Q: The target is RNA polymerase sigma-70 factor, possibly a single domain of it: MIAATSDIIFWDRFQQGDATAFEMLFNQQWEPLMRYACSIIEDHALVQDVLQNFFIELWQKRTTLPRPESVQAFLVFMLRHRLLNALRSEDIRSRHEQGFAKLVDQEEGHTASQLYMKEVYAQLHHYVDSLPPRMRQVFYMHRMEHKTVAEIASLLNASEQTIRNQLNTATKRLRLQLKSSFLTLFL

The starting nanobody, numbered sequentially along its chain: QVQLAESGGGLVQAGGSLRLSCAASGRNFRVIMRGWFRQAPGKERDFVAGIVVSSGSKYYADSVKGRFTITRDNYKNTLYLQMDSLKPEDTAVYYCKGLFLLEDDDYLADVWGQGTLVTVSS

Computed backbone of the complex, before any changes:
Amino acid sequence: MIAATSDIIFWDRFQQGDATAFEMLFNQQWEPLMRYACSIIEDHALVQDVLQNFFIELWQKRTTLPRPESVQAFLVFMLRHRLLNALRSEDIRSRHEQGFAKLVDQEEGHTASQLYMKEVYAQLHHYVDSLPPRMRQVFYMHRMEHKTVAEIASLLNASEQTIRNQLNTATKRLRLQLKSSFLTLFL
Amino acid sequence: QVQLAESGGGLVQAGGSLRLSCAASGRNFRVIMRGWFRQAPGKERDFVAGIVVSSGSKYYADSVKGRFTITRDNYKNTLYLQMDSLKPEDTAVYYCKGLFLLEDDDYLADVWGQGTLVTVSS
Repeated sequence: MIAATSDIIFWDRFQQGDATAFEMLFNQQWEPLMRYACSIIEDHALVQDVLQNFFIELWQKRTTLPRPESVQAFLVFMLRHRLLNALRSEDIRSRHEQGFAKLVDQEEGHTASQLYMKEVYAQLHHYVDSLPPRMRQVFYMHRMEHKTVAEIASLLNASEQTIRNQLNTATKRLRLQLKSSFLTLFL
Repeated sequence: QVQLAESGGGLVQAGGSLRLSCAASGRNFRVIMRGWFRQAPGKERDFVAGIVVSSGSKYYADSVKGRFTITRDNYKNTLYLQMDSLKPEDTAVYYCKGLFLLEDDDYLADVWGQGTLVTVSS
């Protein structure tokens, strides 16, 4: 089949900093990824913003990316986490509850993206384990179990501001440890 | 660095037309994507129209399809939005945006213009 072969040809060159290869990859992937995201989230301006920032980060992290079997499947896997991240704030999440739920449900798929998910989470788990115990617990509840700040505050008998502070500190610590790695795309 | 400057906004009666322009200036960049967004008072930013430069593919919000046309002048690095059959609900500050690869820094950046006000009176 033709489309998947073209994606792989440009991936290797893009990782080496070939701007023309990046343009071709962008041209091939923008419309399918946009269509995927818009099928989940009705706010097309939000989707546009998330998708553009995703490609900006993809370019910046290009040398740290793995070489996937399927470029499109790998990009959908990463984009799903960026969409979850964008919907994570309580104001945005309440307006997009159905889209958020759809993205969470997709985590249980049996695809090549599931194998990458396991590998990504194994690497992230190593870094998250270095966090202080309560901060680690709060991070897992928020990012892996998809609990809101309010839910975590209630479950742990703490203020919402305390939970927000712990999440911000955890994210900052992890970003410092991960530096230029593509794994920052999952924070 | 790349800078964007919009022009062509103003006051127009319903049913009228306006043409917005957005000039890109700077050196050593590739244009990946260009677009128009708008923000009405008290509302969130809306997508209006976009173009993927290398493919020429154009995208429009449902609310403007058939009335608005995005075009680009390759030689002048200028983006246009032709707005026809204008309605009072089109009243907003219109922003142009570009996704640029800045070749000096190998940096991919979103760049926004300052905005131009379009007012459509009934």

A: All structures here, and all verdicts on whether binding rises, falls or holds, are computed rather than measured.

Q: Round 1 is Leu99→Ile + Asp106→Ser, in the nanobody's CDR3. Leu99 rests on the target's Phe26 and Ile56, and Asp106 makes a backbone hydrogen bond to its Trp59. What happens?

A: A large predicted loss. Ile99 keeps Ile56 but trades Phe26 for Gln52, and Ser106 has no lasting contact. Either edit could be responsible.

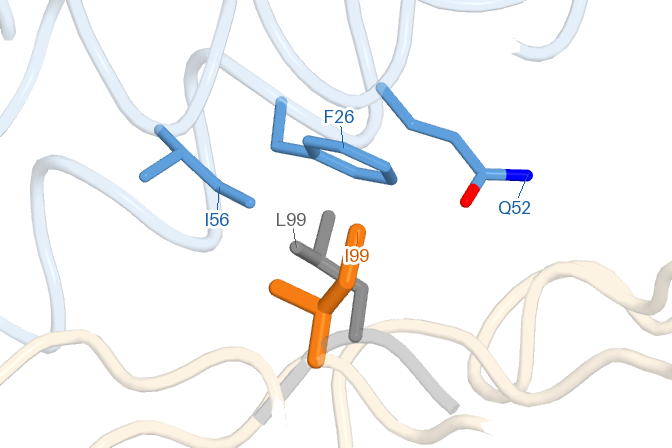
Leu99→Ile near Phe26, Gln52 and Ile56, with the old side chain gray, the new one orange and the target's residues blue. Throughout, dashed lines are the polar contacts of just the one model drawn; some don't hold up in repeat predictions, and the text doesn't count them.

Q: What about Val52→Lys in CDR2? The valine sits against the target's Phe26 and Trp30.

A: The predicted loss is large, and no reliable bound arrangement emerges. A long, charged side chain probably suits this aromatic patch poorly.

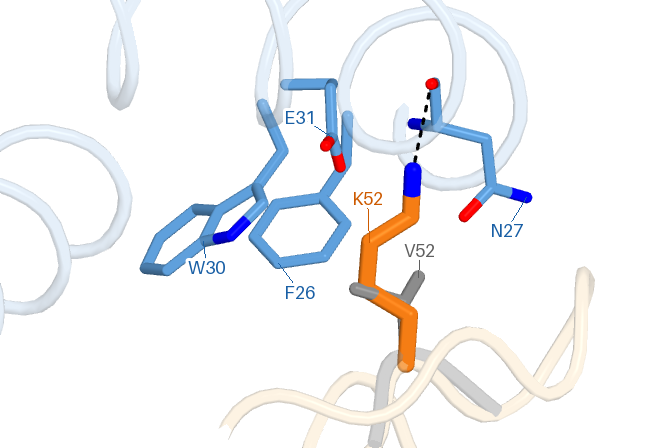
Val52→Lys near the target's Phe26, Asn27, Trp30 and Glu31.

Q: Next is Ile32→Asn + Tyr107→Arg. Ile32, in CDR1, lies on the target's Glu23 and Phe26; Tyr107, in CDR3, grazes Trp59 and Gln60.

A: Together they bring a large predicted loss, leaving the nanobody's placement uncertain. Removing nonpolar cover from Phe26 may matter, but the arginine could also contribute.

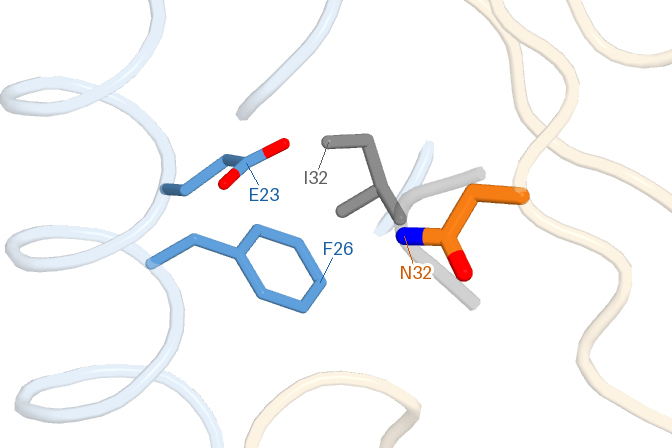
Ile32→Asn near the target's Glu23 and Phe26, overlaid on the earlier design's pose.

Q: Ser55, in CDR2, hydrogen-bonds to the target's Asn27. How does Ser55→Val fare?

A: It gives a large predicted loss, without a dependable complex. Valine lacks the hydroxyl, and its branching may crowd the site.

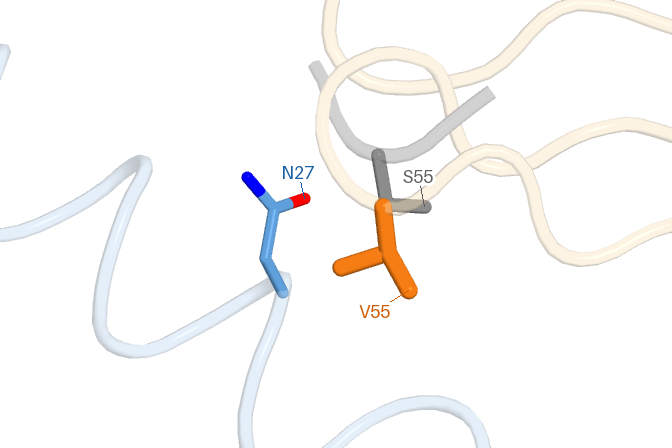
Ser55→Val beside the target's Asn27.

Q: And Leu108→Ile? This CDR3 leucine nestles against the target's Phe22, Ile56 and Trp59.

A: A predicted loss. Isoleucine reaches the same residues, although the nanobody's Asp110 leaves Ile56. Branching nearer the backbone may subtly disturb the fit.

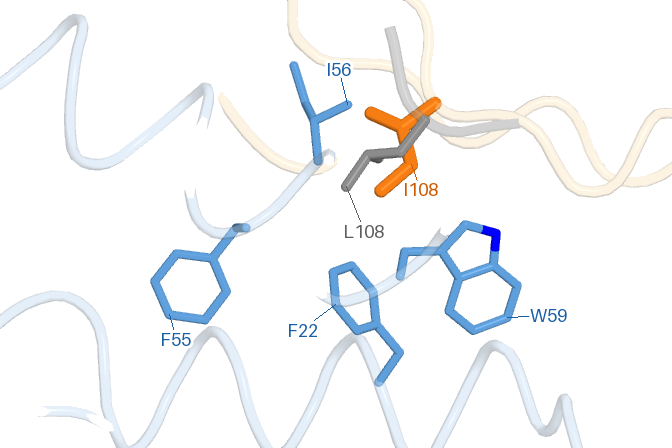
Leu108→Ile among the target's Phe22, Phe55, Ile56 and Trp59.

Q: What does Ser55→His do, replacing the serine bonded to the target's Asn27?

A: It causes a large predicted loss, with no trustworthy placement. Histidine can form hydrogen bonds, so polarity alone seems insufficient; its ring may be too bulky.

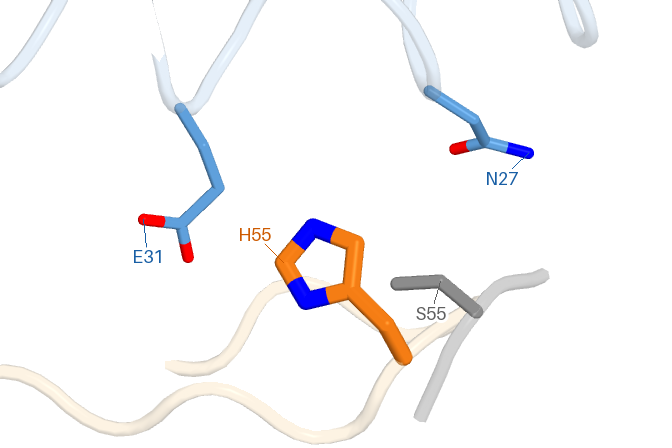
Ser55→His near the target's Asn27 and Glu31.

Q: Round 7 is Arg30→Gly in CDR1. The arginine touches the target's Ala19, hydrogen-bonds to Thr20 and forms a salt bridge with Glu23.

A: A large predicted loss follows, and the binding geometry is unresolved. Glycine has no side chain to supply those interactions, which likely anchor the loop.

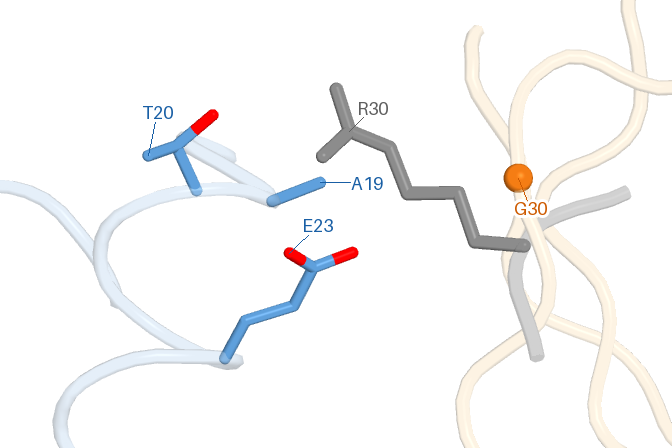
Arg30→Gly near the target's Ala19, Thr20 and Glu23.

Q: How about Arg30→Leu + Asp110→Glu? Arg30 holds the target's Ala19, Thr20 and Glu23; Asp110, in CDR3, touches Ile56 and lies near the similarly charged Asp49.

A: Again the predicted loss is large, with no credible complex. Leucine cannot pair with Glu23, a plausible cause, though this round does not separate the edits.

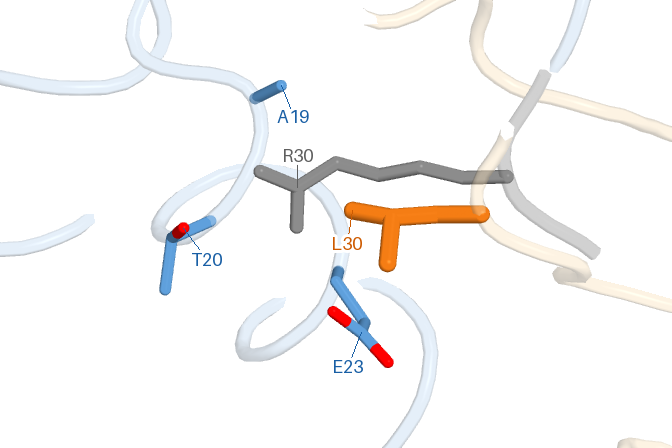
Arg30→Leu near the target's Ala19, Thr20 and Glu23.

Q: Asp110→Trp replaces that aspartate beside the target's Asp49 and Ile56. What results?

A: A large predicted loss, and the nanobody finds no convincing position. Any relief of charge repulsion is presumably outweighed by tryptophan's bulk.

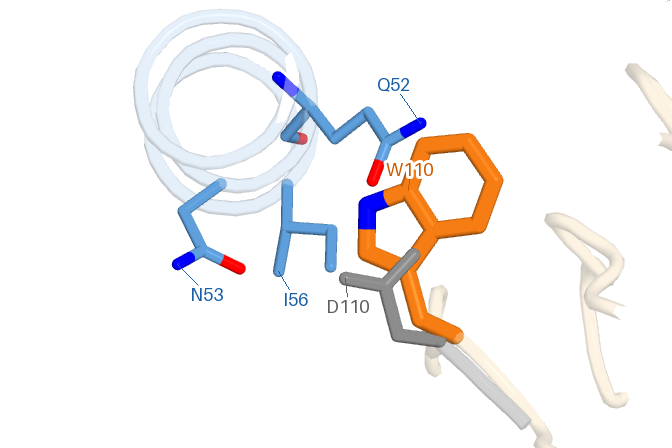
Asp110→Trp near the target's Gln52, Asn53 and Ile56.

Q: Round 10 is Tyr107→Leu + Ala109→Val, both in CDR3. Tyr107 brushes the target's Trp59 and Gln60, and Ala109 brushes Ile56.

A: This is a predicted gain, and the variant becomes the parent sequence. Leu107 only skims Trp59, and Val109 only skims Ile56. The contacts don't explain the improvement, and neither edit can be credited alone.

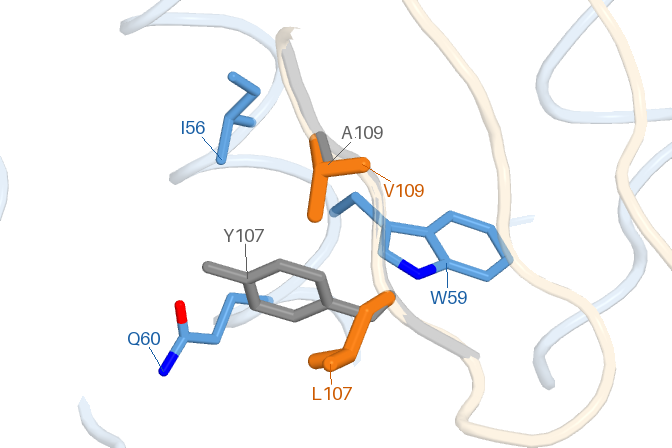
Tyr107→Leu + Ala109→Val near the target's Ile56, Trp59 and Gln60.

Q: On that parent sequence, what does Met33→Gly do? The CDR1 methionine lies across the target's Phe26 and Trp30.

A: It produces a large predicted loss, with the docking left in doubt. Deleting the side chain probably leaves a hollow against those rings.

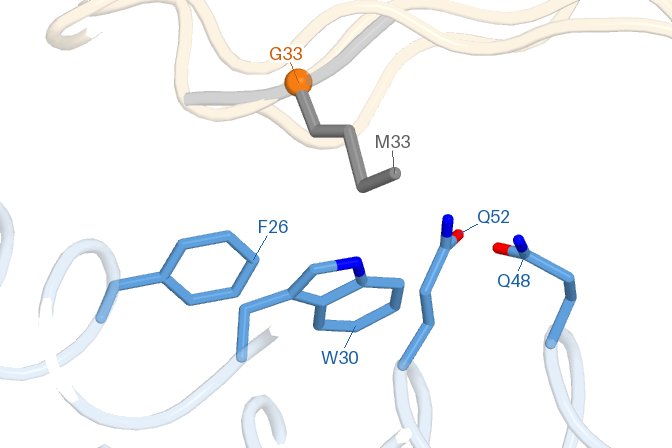
Met33→Gly near the target's Phe26, Trp30, Gln48 and Gln52, overlaid on the earlier design's pose.

Q: And Ser55→Pro? In the current parent sequence, Ser55 makes only glancing contact with the target's Asn27.

A: A predicted loss. Pro55 and Val52 settle against Asn27, but the nanobody's Ser54 loses its hydrogen bond there, and its Phe47 leaves the target's His44. Proline may reshape the loop unhelpfully.

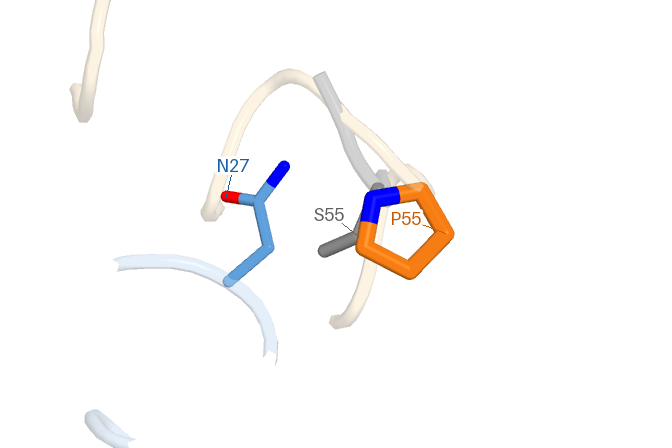
Ser55→Pro beside the target's Asn27.

Q: Round 13 is Tyr59→Trp + Asp106→Phe. Tyr59, in CDR2, rests on the target's Trp30 and Glu31; Asp106 has its backbone bond to the target's Trp59.

A: The pair gives a predicted loss. The new tryptophan keeps Trp30 but drops Glu31, while Phe106 retains the bond and leans on the target's Trp59. The nanobody's Met33, Leu99 and Asp110 pick up Gln52, and Asp110 leaves Ile56. Which edit costs more is unclear.

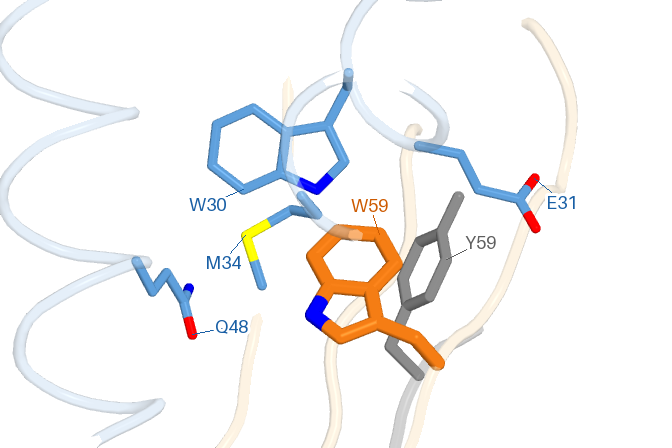
Tyr59→Trp near the target's Trp30, Glu31, Met34 and Gln48.

Q: What about Asp110→Glu alone, where the aspartate touches the target's Ile56 and sits near Asp49?

A: Predicted binding is essentially unchanged, so the parent sequence stays. Glu110 trades Ile56 for packing and a hydrogen bond with Gln52, which the nanobody's Met33 and Leu99 now also touch. The like charge near Asp49 remains. This tolerance suggests Arg30→Leu drove the loss in round 8.

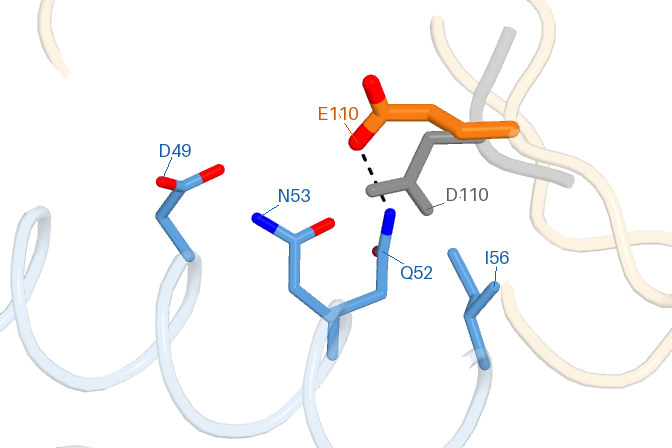
Asp110→Glu near the target's Asp49, Gln52, Asn53 and Ile56.

Q: Next is Asp106→Val, at the residue whose backbone bonds to the target's Trp59.

A: The outcome is a predicted loss. Val106 keeps that bond and adds packing against Trp59, so the contacts offer no explanation. Aspartate may better support the loop's shape.

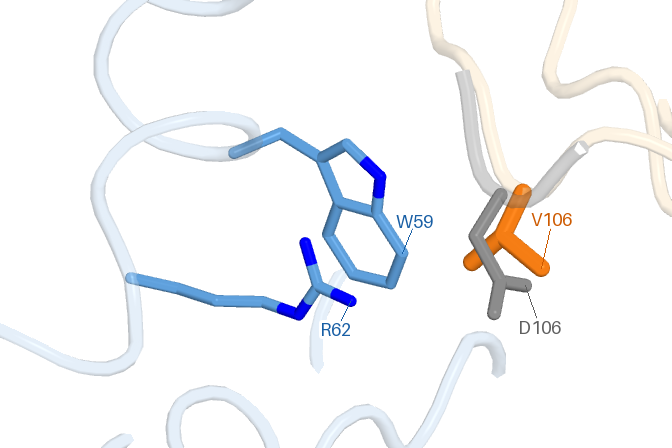
Asp106→Val near the target's Trp59 and Arg62.

Q: How does Met33→Tyr fare, replacing the methionine on the target's Phe26 and Trp30?

A: It yields a predicted gain and joins the parent sequence. Tyr33 keeps both aromatic partners, reaches Gln48 and Gln52, and hydrogen-bonds to Gln48; the nanobody's Val52 also meets Asn27. A ring with a polar tip seems well matched to aromatics bordered by glutamines.

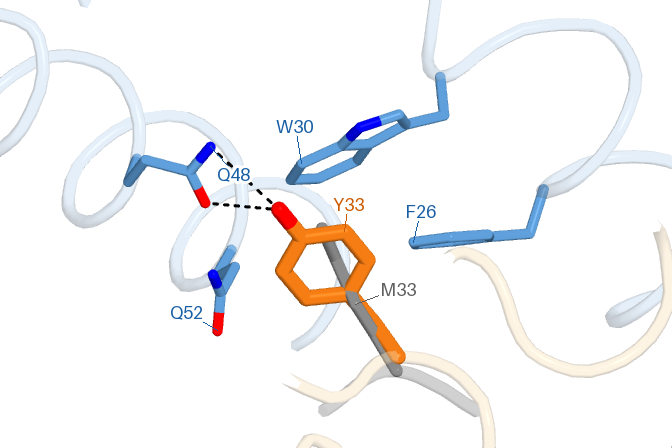
Met33→Tyr among the target's Phe26, Trp30, Gln48 and Gln52.

Q: Round 17 is Arg30→Ser + Ser54→Gly. Arg30 engages the target's Ala19, Thr20 and Glu23, and Ser54, in CDR2, hydrogen-bonds to Asn27.

A: A large predicted loss, with no well-defined complex. Both edits remove polar anchors. The result fits the other Arg30 replacements, but the share due to Ser54→Gly is unknown.

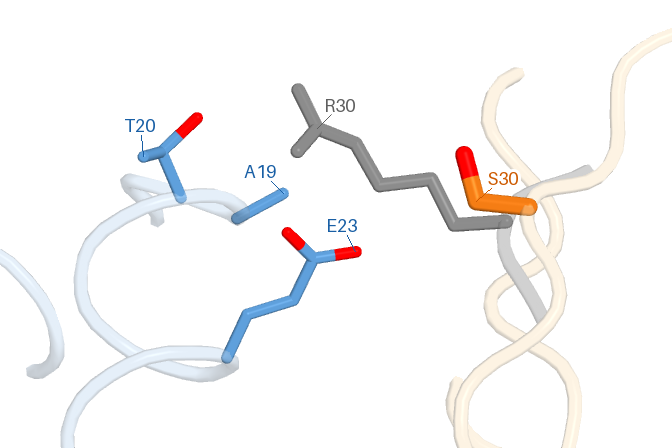
Arg30→Ser near the target's Ala19, Thr20 and Glu23, overlaid on the earlier design's pose.

Q: Which design comes out best overall?

A: The one from round 16, carrying Met33→Tyr + Tyr107→Leu + Ala109→Val. It shows a large predicted gain over the start, with a confidently modelled interface.

Its sequence: QVQLAESGGGLVQAGGSLRLSCAASGRNFRVIYRGWFRQAPGKERDFVAGIVVSSGSKYYADSVKGRFTITRDNYKNTLYLQMDSLKPEDTAVYYCKGLFLLEDDDLLVDVWGQGTLVTVSS

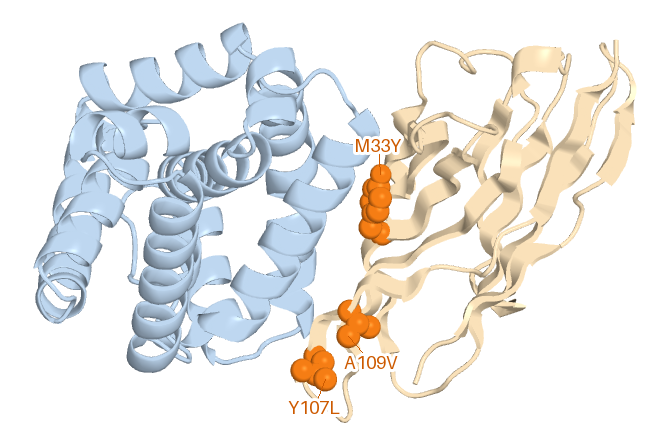
The final complex, with the target pale blue, the nanobody pale orange and the side chains that differ from the start as orange spheres.

Q: What does this target want from a binder?

A: The predictions favor close-fitting cover for its nonpolar helical surface. The nanobody's Ile32, Val52, Leu99, Leu101 and Leu108 together cover the target's Phe22, Phe26, Trp30, Ile56 and Trp59. At position 33, tyrosine does best of those tried, linking the target's aromatics to its Gln48 and Gln52. Leu107 and Val109 are favored as a pair.

Among the nanobody's polar contacts, the predictions favor Arg30 against the target's Glu23, serines at 54 and 55 by Asn27, Tyr59 by Trp30 and Glu31, and Asp106 by the target's Trp59. Lys97 bonds to the target's Gln52 but is never varied, and position 110 accepts either aspartate or glutamate.

The changes to avoid in the nanobody are stripping the side chain at 30 or 33, lysine at 52, anything larger than serine at 55, valine at 106, isoleucine at 108 and tryptophan at 110. Extra contacts alone do not ensure a predicted gain.